Client: My target is a DUF306 domain-containing protein from Cellulomonas. The site spans several strands, a helix and adjoining loops.

Its sequence is: MTDPTGTWRLVLLDGRPPASDTHGPVTLTFDGDGMLYGMAGVNRVRATWSADADDQLAVGPLVSTMMAGPDDAMATERDLLALLSVRLAATVDDGGLRLVSEDGTEAVLVPEDPLRSV

The starting minibinder is: RLFEQVGVTEEEFEARMARQAERDRPLYERPGTSIVYYLFNPRTGEAEPREVAGTASPEKVRRDLAEILAVLRADARDGDDPAPFVRVLIPPPQ

Co-folded model of the target and the binder:
């Protein structure tokens, strides 16, 4: 079973880096209590998450704030939220976390050291 | 009334929701996906849904409501009080 717990920084979304004008690094934290939270671009997000034995990740209803920000950052956020709203294949290996939807849209994330990301 | 408790006019809420719904259109146009906008009092945990956008079934929305409220209440405990507006993206059933 893939274990996506930890704090991850988004480095590629559908083959492109996240917008350079997001509100800090785009991050996702999957905690061991089944909570997901992070910075999706402009807004912080929170949800439940679960993973099954087939390396499938499901994210529950995504709660987020409703702030406006730069257009490119909002587009990154929208695309990330769209990805998180479908069932995902999750893979954790030596360099990070990969999330892939059924239609092939992909997010690549790398470990974010909580002490360094402060 | 919840609007008075959080210090927001109905006109302000509707304008904020309309702008956000336009930005969210690509999300809720996906089949089975919906967005619900909440006016939420972070001090009391009281929430009122406004403007359901999308095609999620009423059954799905009802089923997820307890989970949504639990997440909203946990978020309120963090002590950040910028605005009482949240959006909730309800994914399609898998």
């Amino acid at each position: 079973m893939t274990d996506p717990t930890g704090t991850w920084r988004l480095v590629l979304l559908d083959g492109r880096p996240p917008a350079s004008d997001t509100h800090g690094p785009v991050t996702l934290t999957f905690d061991g209590d089944g909570m997901l939270y992070g910075m999706a671009g402009v807004n912080r997000v929170r949800a439940t998450w679960s993973a099954d034995a087939d390396d499938q990740l499901a994210v529950g209803p995504l709660v987020s704030t409703m702030m406006a920000g730069p257009d490119d950052a909002m587009a990154t956020e929208r695309d990330l939220l769209a990805l998180l709203s479908v069932r995902l294949a999750a893979t954790v290996d030596d360099g990070g976390l990969r999330l892939v939807s059924e239609d092939g849209t992909e997010a690549v994330l790398v470990p974010e050291d909580p002490l360094r990301s402060v | 009334r919840l609007f008075e408790q959080v210090g927001v006019t109905e006109e302000e809420f509707e304008a904020r929701m309309a702008r956000q719904a336009e930005r969210d259109r690509p999300l809720y146009e996906r089949p089975g996906t919906s967005i619900v906008y909440y006016l939420f009092n972070p001090r009391t945990g009281e929430a009122e849904p406004r403007e359901v956008a999308g095609t999620a079934s009423p059954e799905k929305v009802r089923r997820d409501l307890a989970e949504i409220l639990a997440v909203l209440r946990a978020d309120a405990r963090d002590g950040d009080d910028p605005a009482p507006f949240v959006r909730v993206l309800i994914p399609p059933p898998q």

Consultant: All the structures here, and every verdict on whether binding rises, falls or holds, are computed rather than measured.

Client: Is a binder with isoleucine in place of each of Leu72, Asp81 and Val88 worse at binding than the starting one?

Consultant: No, it is predicted to be far better, and becomes the parent sequence. On the binder's third helix, Ile72 rests against target Val63, which leucine only grazed. Position 88, on the third strand, keeps its Val63 contact, while loop position 81 has no lasting contact before or after. Snugger packing around Val63 may help, but no single mutation can take the credit.

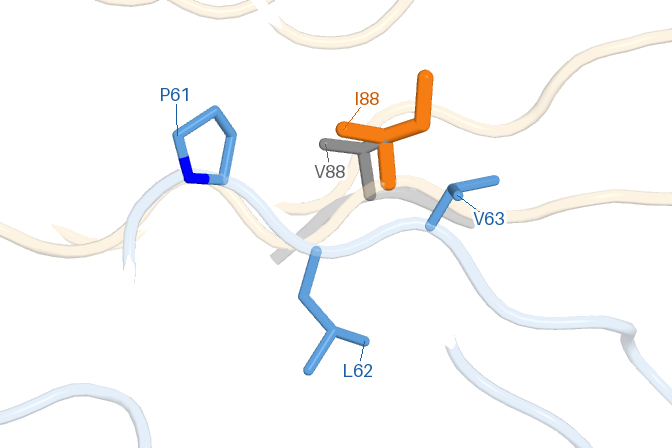
Isoleucine in place of Val88 near target Pro61, Leu62 and Val63, with the old side chain gray, the new orange and the target blue. Only one of the repeated predictions is pictured each time, with dashes for its possible hydrogen bonds; a bond that most other predictions lack is treated as absent in the text.

Client: What does glutamate in place of Asp78 do to binding?

Consultant: It leaves predicted binding about the same, so the parent sequence stays. The third-helix aspartate forms a salt bridge with target Arg46, whereas the longer glutamate finds no steady partner. That bridge appears dispensable here.

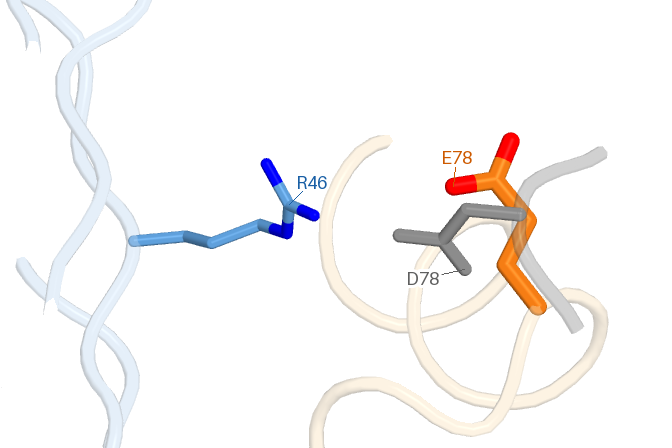
Glutamate in place of Asp78 near target Arg46, with the old binder overlaid on the new pose.

Client: Is binding tighter with leucine in place of Glu67, tyrosine in place of Asp80 and lysine in place of Ile88?

Consultant: No, it is predicted to be far weaker. In the parent sequence, Glu67 hydrogen-bonds to target Thr48, Asp80 pairs with target Arg44, and Ile88 lies against target Val63. The variant cannot be placed reliably, so its contacts are unknown. Losing two polar partnerships or putting a charge beside a hydrophobic patch could be responsible.

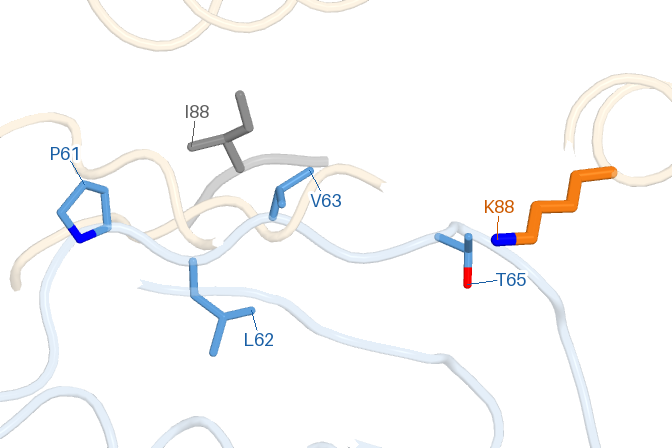
Lysine in place of Ile88, overlaid on the earlier pose near target Pro61, Leu62, Val63 and Thr65.

Client: Is the variant with leucine in place of Ile72 and alanine in place of Asp75 worse?

Consultant: No, it is modelled as better, and both mutations carry forward. The restored Leu72 still meets target Val63, so isoleucine there seems unnecessary. One helical turn along, Ala75 gives up a salt bridge to target Arg46 but stays against it. These contacts don't explain the gain.

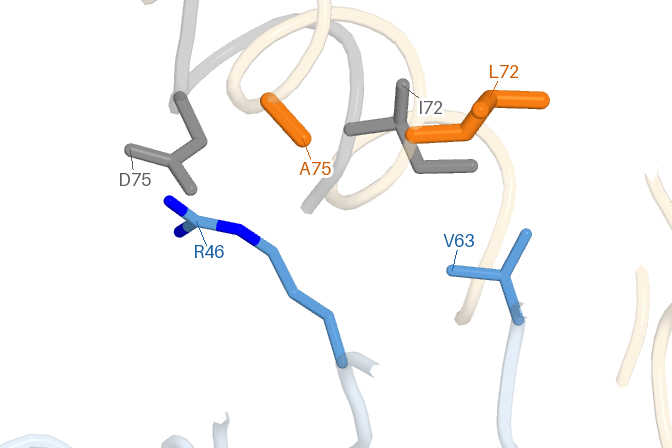
Alanine in place of Asp75 and leucine in place of Ile72 near target Arg46 and Val63, with the old binder overlaid on the new pose.

Client: Explain what leucine in place of Tyr38 does.

Consultant: It enhances predicted binding and joins the parent sequence. Neither residue at this first-strand position holds a contact with the target, though binder Ile68 now reaches target Leu62. The effect may be indirect, through the binder's own packing.

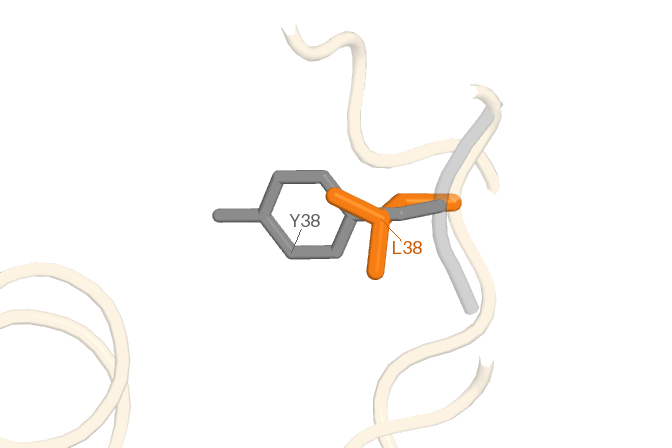
Leucine in place of Tyr38, with no target residue near enough to draw.

Client: Do tryptophan in place of Val71 and leucine in place of Ile88 tighten binding?

Consultant: No, computed binding is weaker. Trp71 keeps valine's contacts with target Met35 and Arg46 and adds Ala47 and Val63, while Leu88 shifts from target Val63 to Pro61 and Leu62. Binder Ile68, Ala75 and Pro91 each lose a contact. The bulky ring may crowd the helix, but this round cannot separate the two mutations.

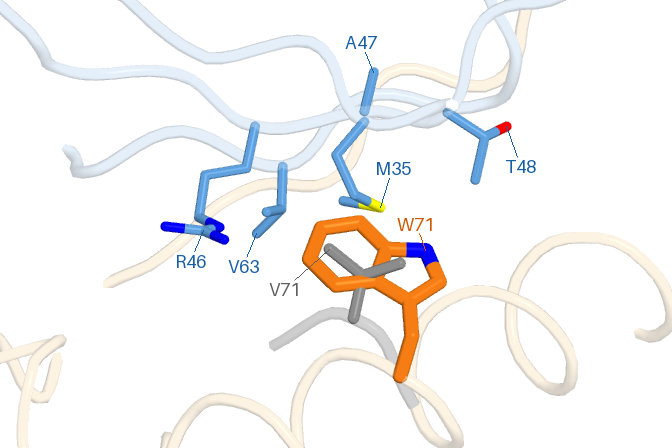
Tryptophan in place of Val71 among target Met35, Arg46, Ala47, Thr48 and Val63.

Client: Is binding worse with glutamine in place of Leu27 and valine in place of Ile90?

Consultant: Yes, far worse in the prediction. Leu27, on the binder's second helix, lies across Arg78, Leu81 and Ala82 of the target's helix. Glutamine keeps only Arg78, adding a hydrogen bond to its backbone, and neighbouring binder residues lose contacts too. Val90 loses just a glancing touch on target Pro61, so the missing leucine is the likelier cause.

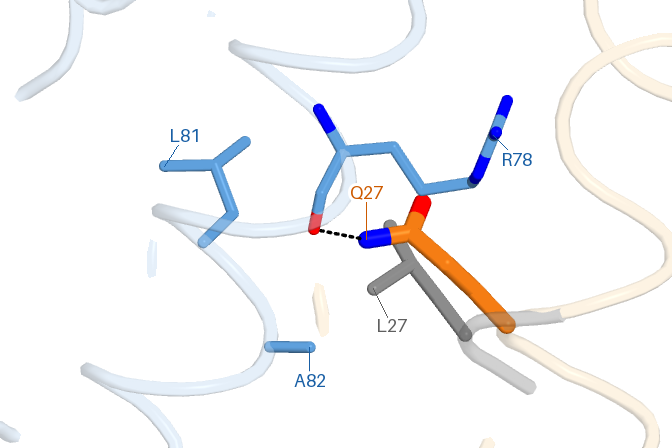
Glutamine in place of Leu27 beside target Arg78, Leu81 and Ala82.

Client: How does valine in place of Arg30 affect binding?

Consultant: Predicted binding is essentially unchanged. This loop arginine hydrogen-bonds to target Ser85 and the backbone of Ala82, while valine makes no sustained contact. Such bonds may be worth little because water competes for them.

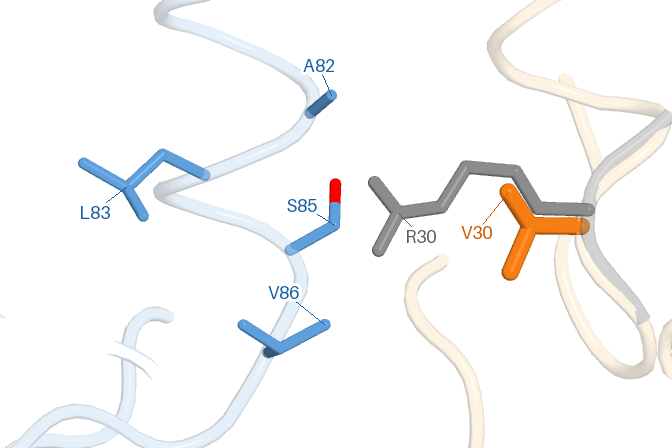
Valine in place of Arg30 near target Ala82 and Ser85.

Client: Is binding tighter with alanine in place of both Asp64 and Ile68, and valine in place of Ile88?

Consultant: No, it is expected to stay much the same. Ala64 still meets target Pro61, but Ala68 and Val88 only brush the target strand that the isoleucines pressed against. The interface seems to tolerate this combined trimming.

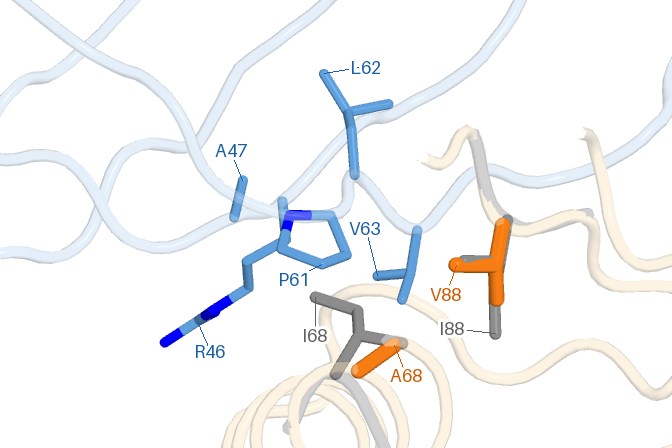
Alanine in place of Ile68 and valine in place of Ile88 near target Pro61, Leu62 and Val63.

Client: Is the variant with leucine in place of Arg30 worse than the parent sequence?

Consultant: No, they are predicted to be comparable. Leucine stays against target Ala82 without arginine's hydrogen bonds, again suggesting that those are optional.

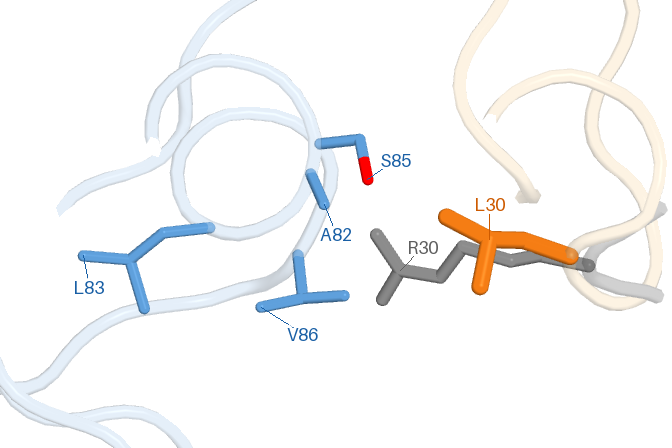
Leucine in place of Arg30 near target Ala82 and Ser85.

Client: Explain what isoleucine in place of Gln20 does.

Consultant: It leaves modelled binding about level. This second-helix position keeps target Met66 and adds Ala68. Binder Arg23 trades that same alanine for bonds to target Gly69 and Asp71, so the changes may offset each other.

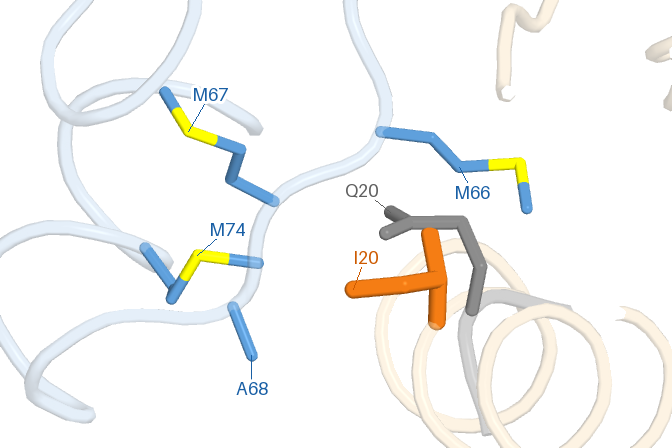
Isoleucine in place of Gln20 beside target Met66, Met67, Ala68 and Met74.

Client: Do valine in place of Leu72 and threonine in place of Val86 give tighter binding?

Consultant: No, the prediction hardly moves. Val72 retains target Val63, while the more polar Thr86 only skims it. Binder Pro82 picks up that valine, perhaps compensating.

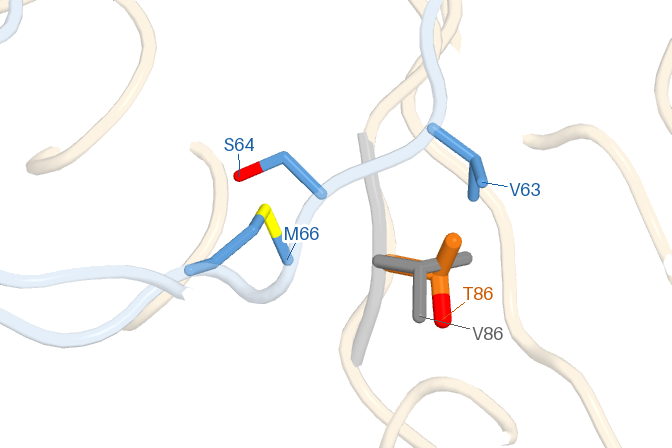
Threonine in place of Val86 near target Val63, Ser64 and Met66.

Client: Is binding worse with aspartate in place of Pro26, leucine in place of Ile68 and tyrosine in place of Gln94?

Consultant: Yes, it is predicted to be worse. Asp26 gains a salt bridge with target Arg78, and Leu68 keeps isoleucine's partners. At the binder's tail, Tyr94 leans on target Arg87 but loses glutamine's hydrogen bond to its backbone. Binder Arg30 also loses its hydrogen bonds, though earlier rounds tolerate that. The cause is unresolved.

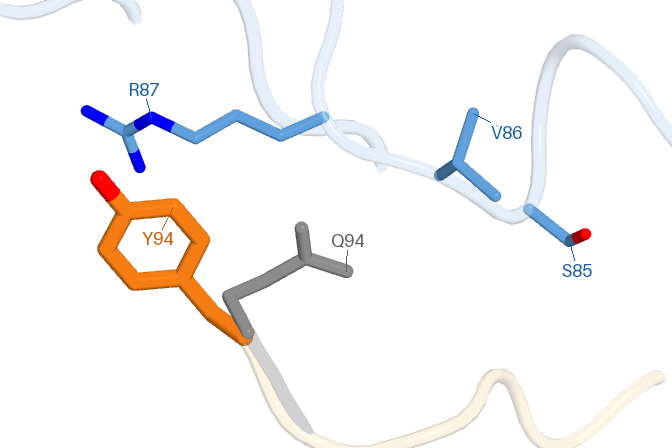
Tyrosine in place of Gln94 beside target Ser85, Val86 and Arg87.

Client: What does histidine in place of Arg16 do?

Consultant: Computed binding stays about the same, as does the parent sequence. From the second helix, arginine scarcely reaches target Met66, whereas histidine sits against it and hydrogen-bonds to its backbone. Extra contact need not bring a gain.

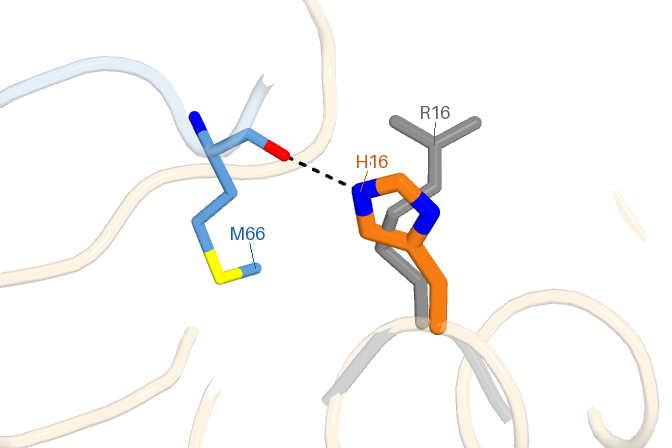
Histidine in place of Arg16 beside target Met66.

Client: Does the variant with glycine in place of Ile68 bind more tightly?

Consultant: Yes, it is predicted to, and it becomes the parent sequence. Isoleucine covers target Pro61, Leu62 and Val63, which glycine largely relinquishes. However, binder Val71 now reaches target Val63, and binder Leu89 reaches target Leu62. Glycine usually destabilizes a helix, but here removing the side chain may let other residues settle closer.

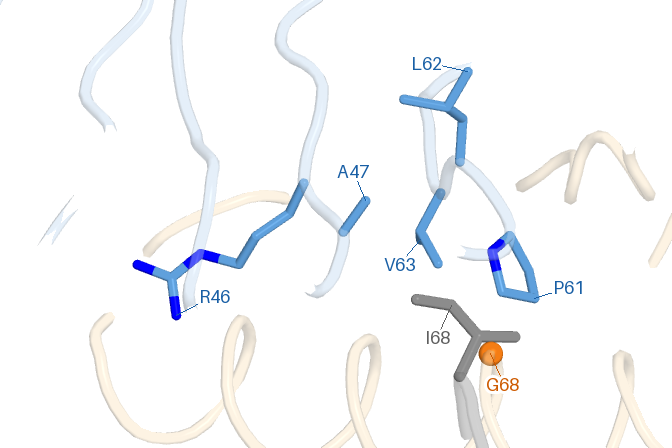
Glycine in place of Ile68 near target Pro61, Leu62 and Val63.

Client: Is the binder worse with phenylalanine in place of Arg87 and serine in place of Leu89?

Consultant: Yes, modelled binding is weaker. Both third-strand positions keep their backbone hydrogen bonds, to target Ser64 and Leu62 respectively. But Phe87 loses the salt bridge to target Glu77 and arginine's other hydrogen bonds, and Ser89 loses the packing against target Leu62, Leu81 and Ser85. Strand pairing alone seems insufficient, though either mutation could dominate.

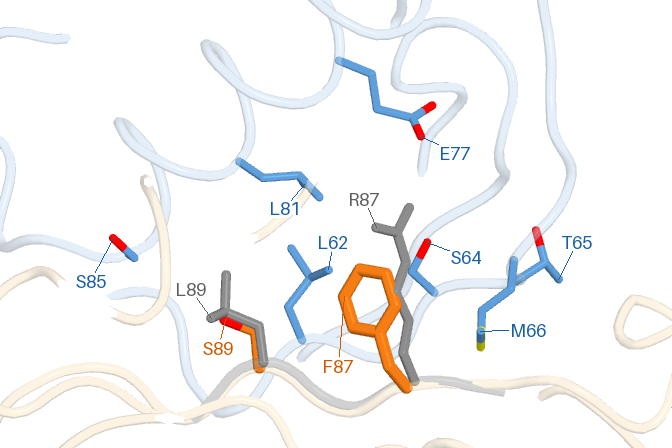
Phenylalanine in place of Arg87 and serine in place of Leu89 near target Leu62, Ser64, Glu77 and Leu81.

Client: Explain what isoleucine in place of Ala74 and methionine in place of Ile81 do.

Consultant: They leave predicted binding about unchanged and are not kept. Ile74 meets target Met35, where alanine only grazed Arg46. Met81 spreads beyond target Val63 and Thr65 to Arg44, Val45 and Ser64. The wider coverage brings no evident benefit.

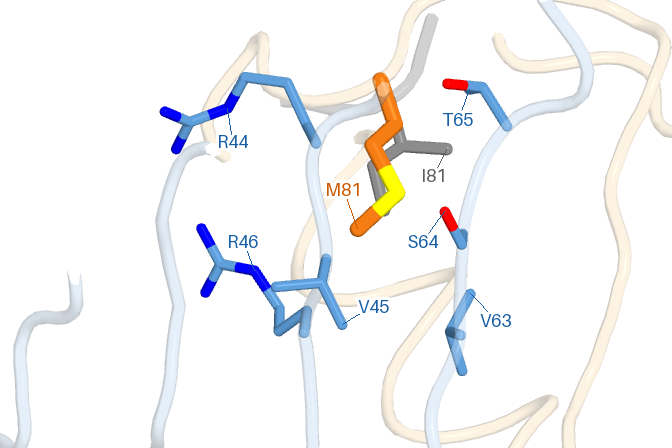
Methionine in place of Ile81 near target Arg44, Val45, Val63, Ser64 and Thr65.

Client: Which design is best overall?

Consultant: The one with leucine in place of Tyr38, glycine in place of Ile68, alanine in place of Asp75, and isoleucine in place of both Asp81 and Val88. It is predicted to bind far better than the start, with a confidently modelled interface.

Its sequence is: RLFEQVGVTEEEFEARMARQAERDRPLYERPGTSIVYLLFNPRTGEAEPREVAGTASPEKVRRDLAEGLAVLRAAARDGDIPAPFVRILIPPPQ

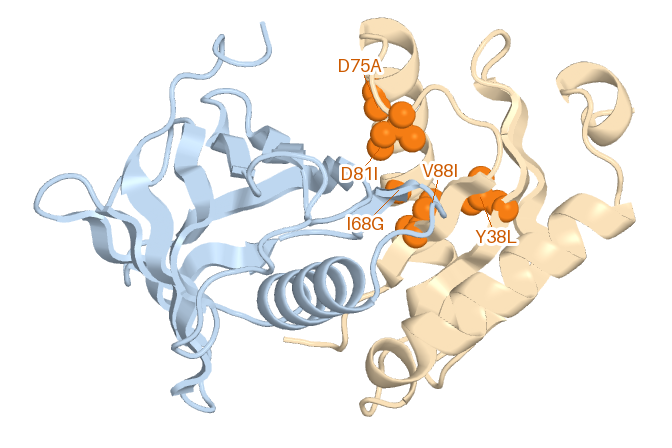
The final complex, with the target pale blue, the binder pale orange and side chains that differ from the start as orange spheres.

Client: What does this target want from a binder?

Consultant: The predictions favor a strand paired with target Leu62, Ser64 and Met66. It carries arginine at binder position 87 for target Glu77, isoleucine or perhaps valine at 88 for target Val63, and leucine at 89 for target Leu62 and Leu81. They also favor hydrophobic Leu27 against the target's helix. These preferences are inferred from grouped mutations, while single mutations support the binder's Gly68 and, away from the interface, Leu38.

Binder positions 16, 20, 30 and 78 tolerate the replacements tried. The predictions disfavor combinations that put polar residues at 27 or 89, lysine at 88 or tryptophan at 71, or that remove the binder's polar contacts at 67, 80, 87 or 94.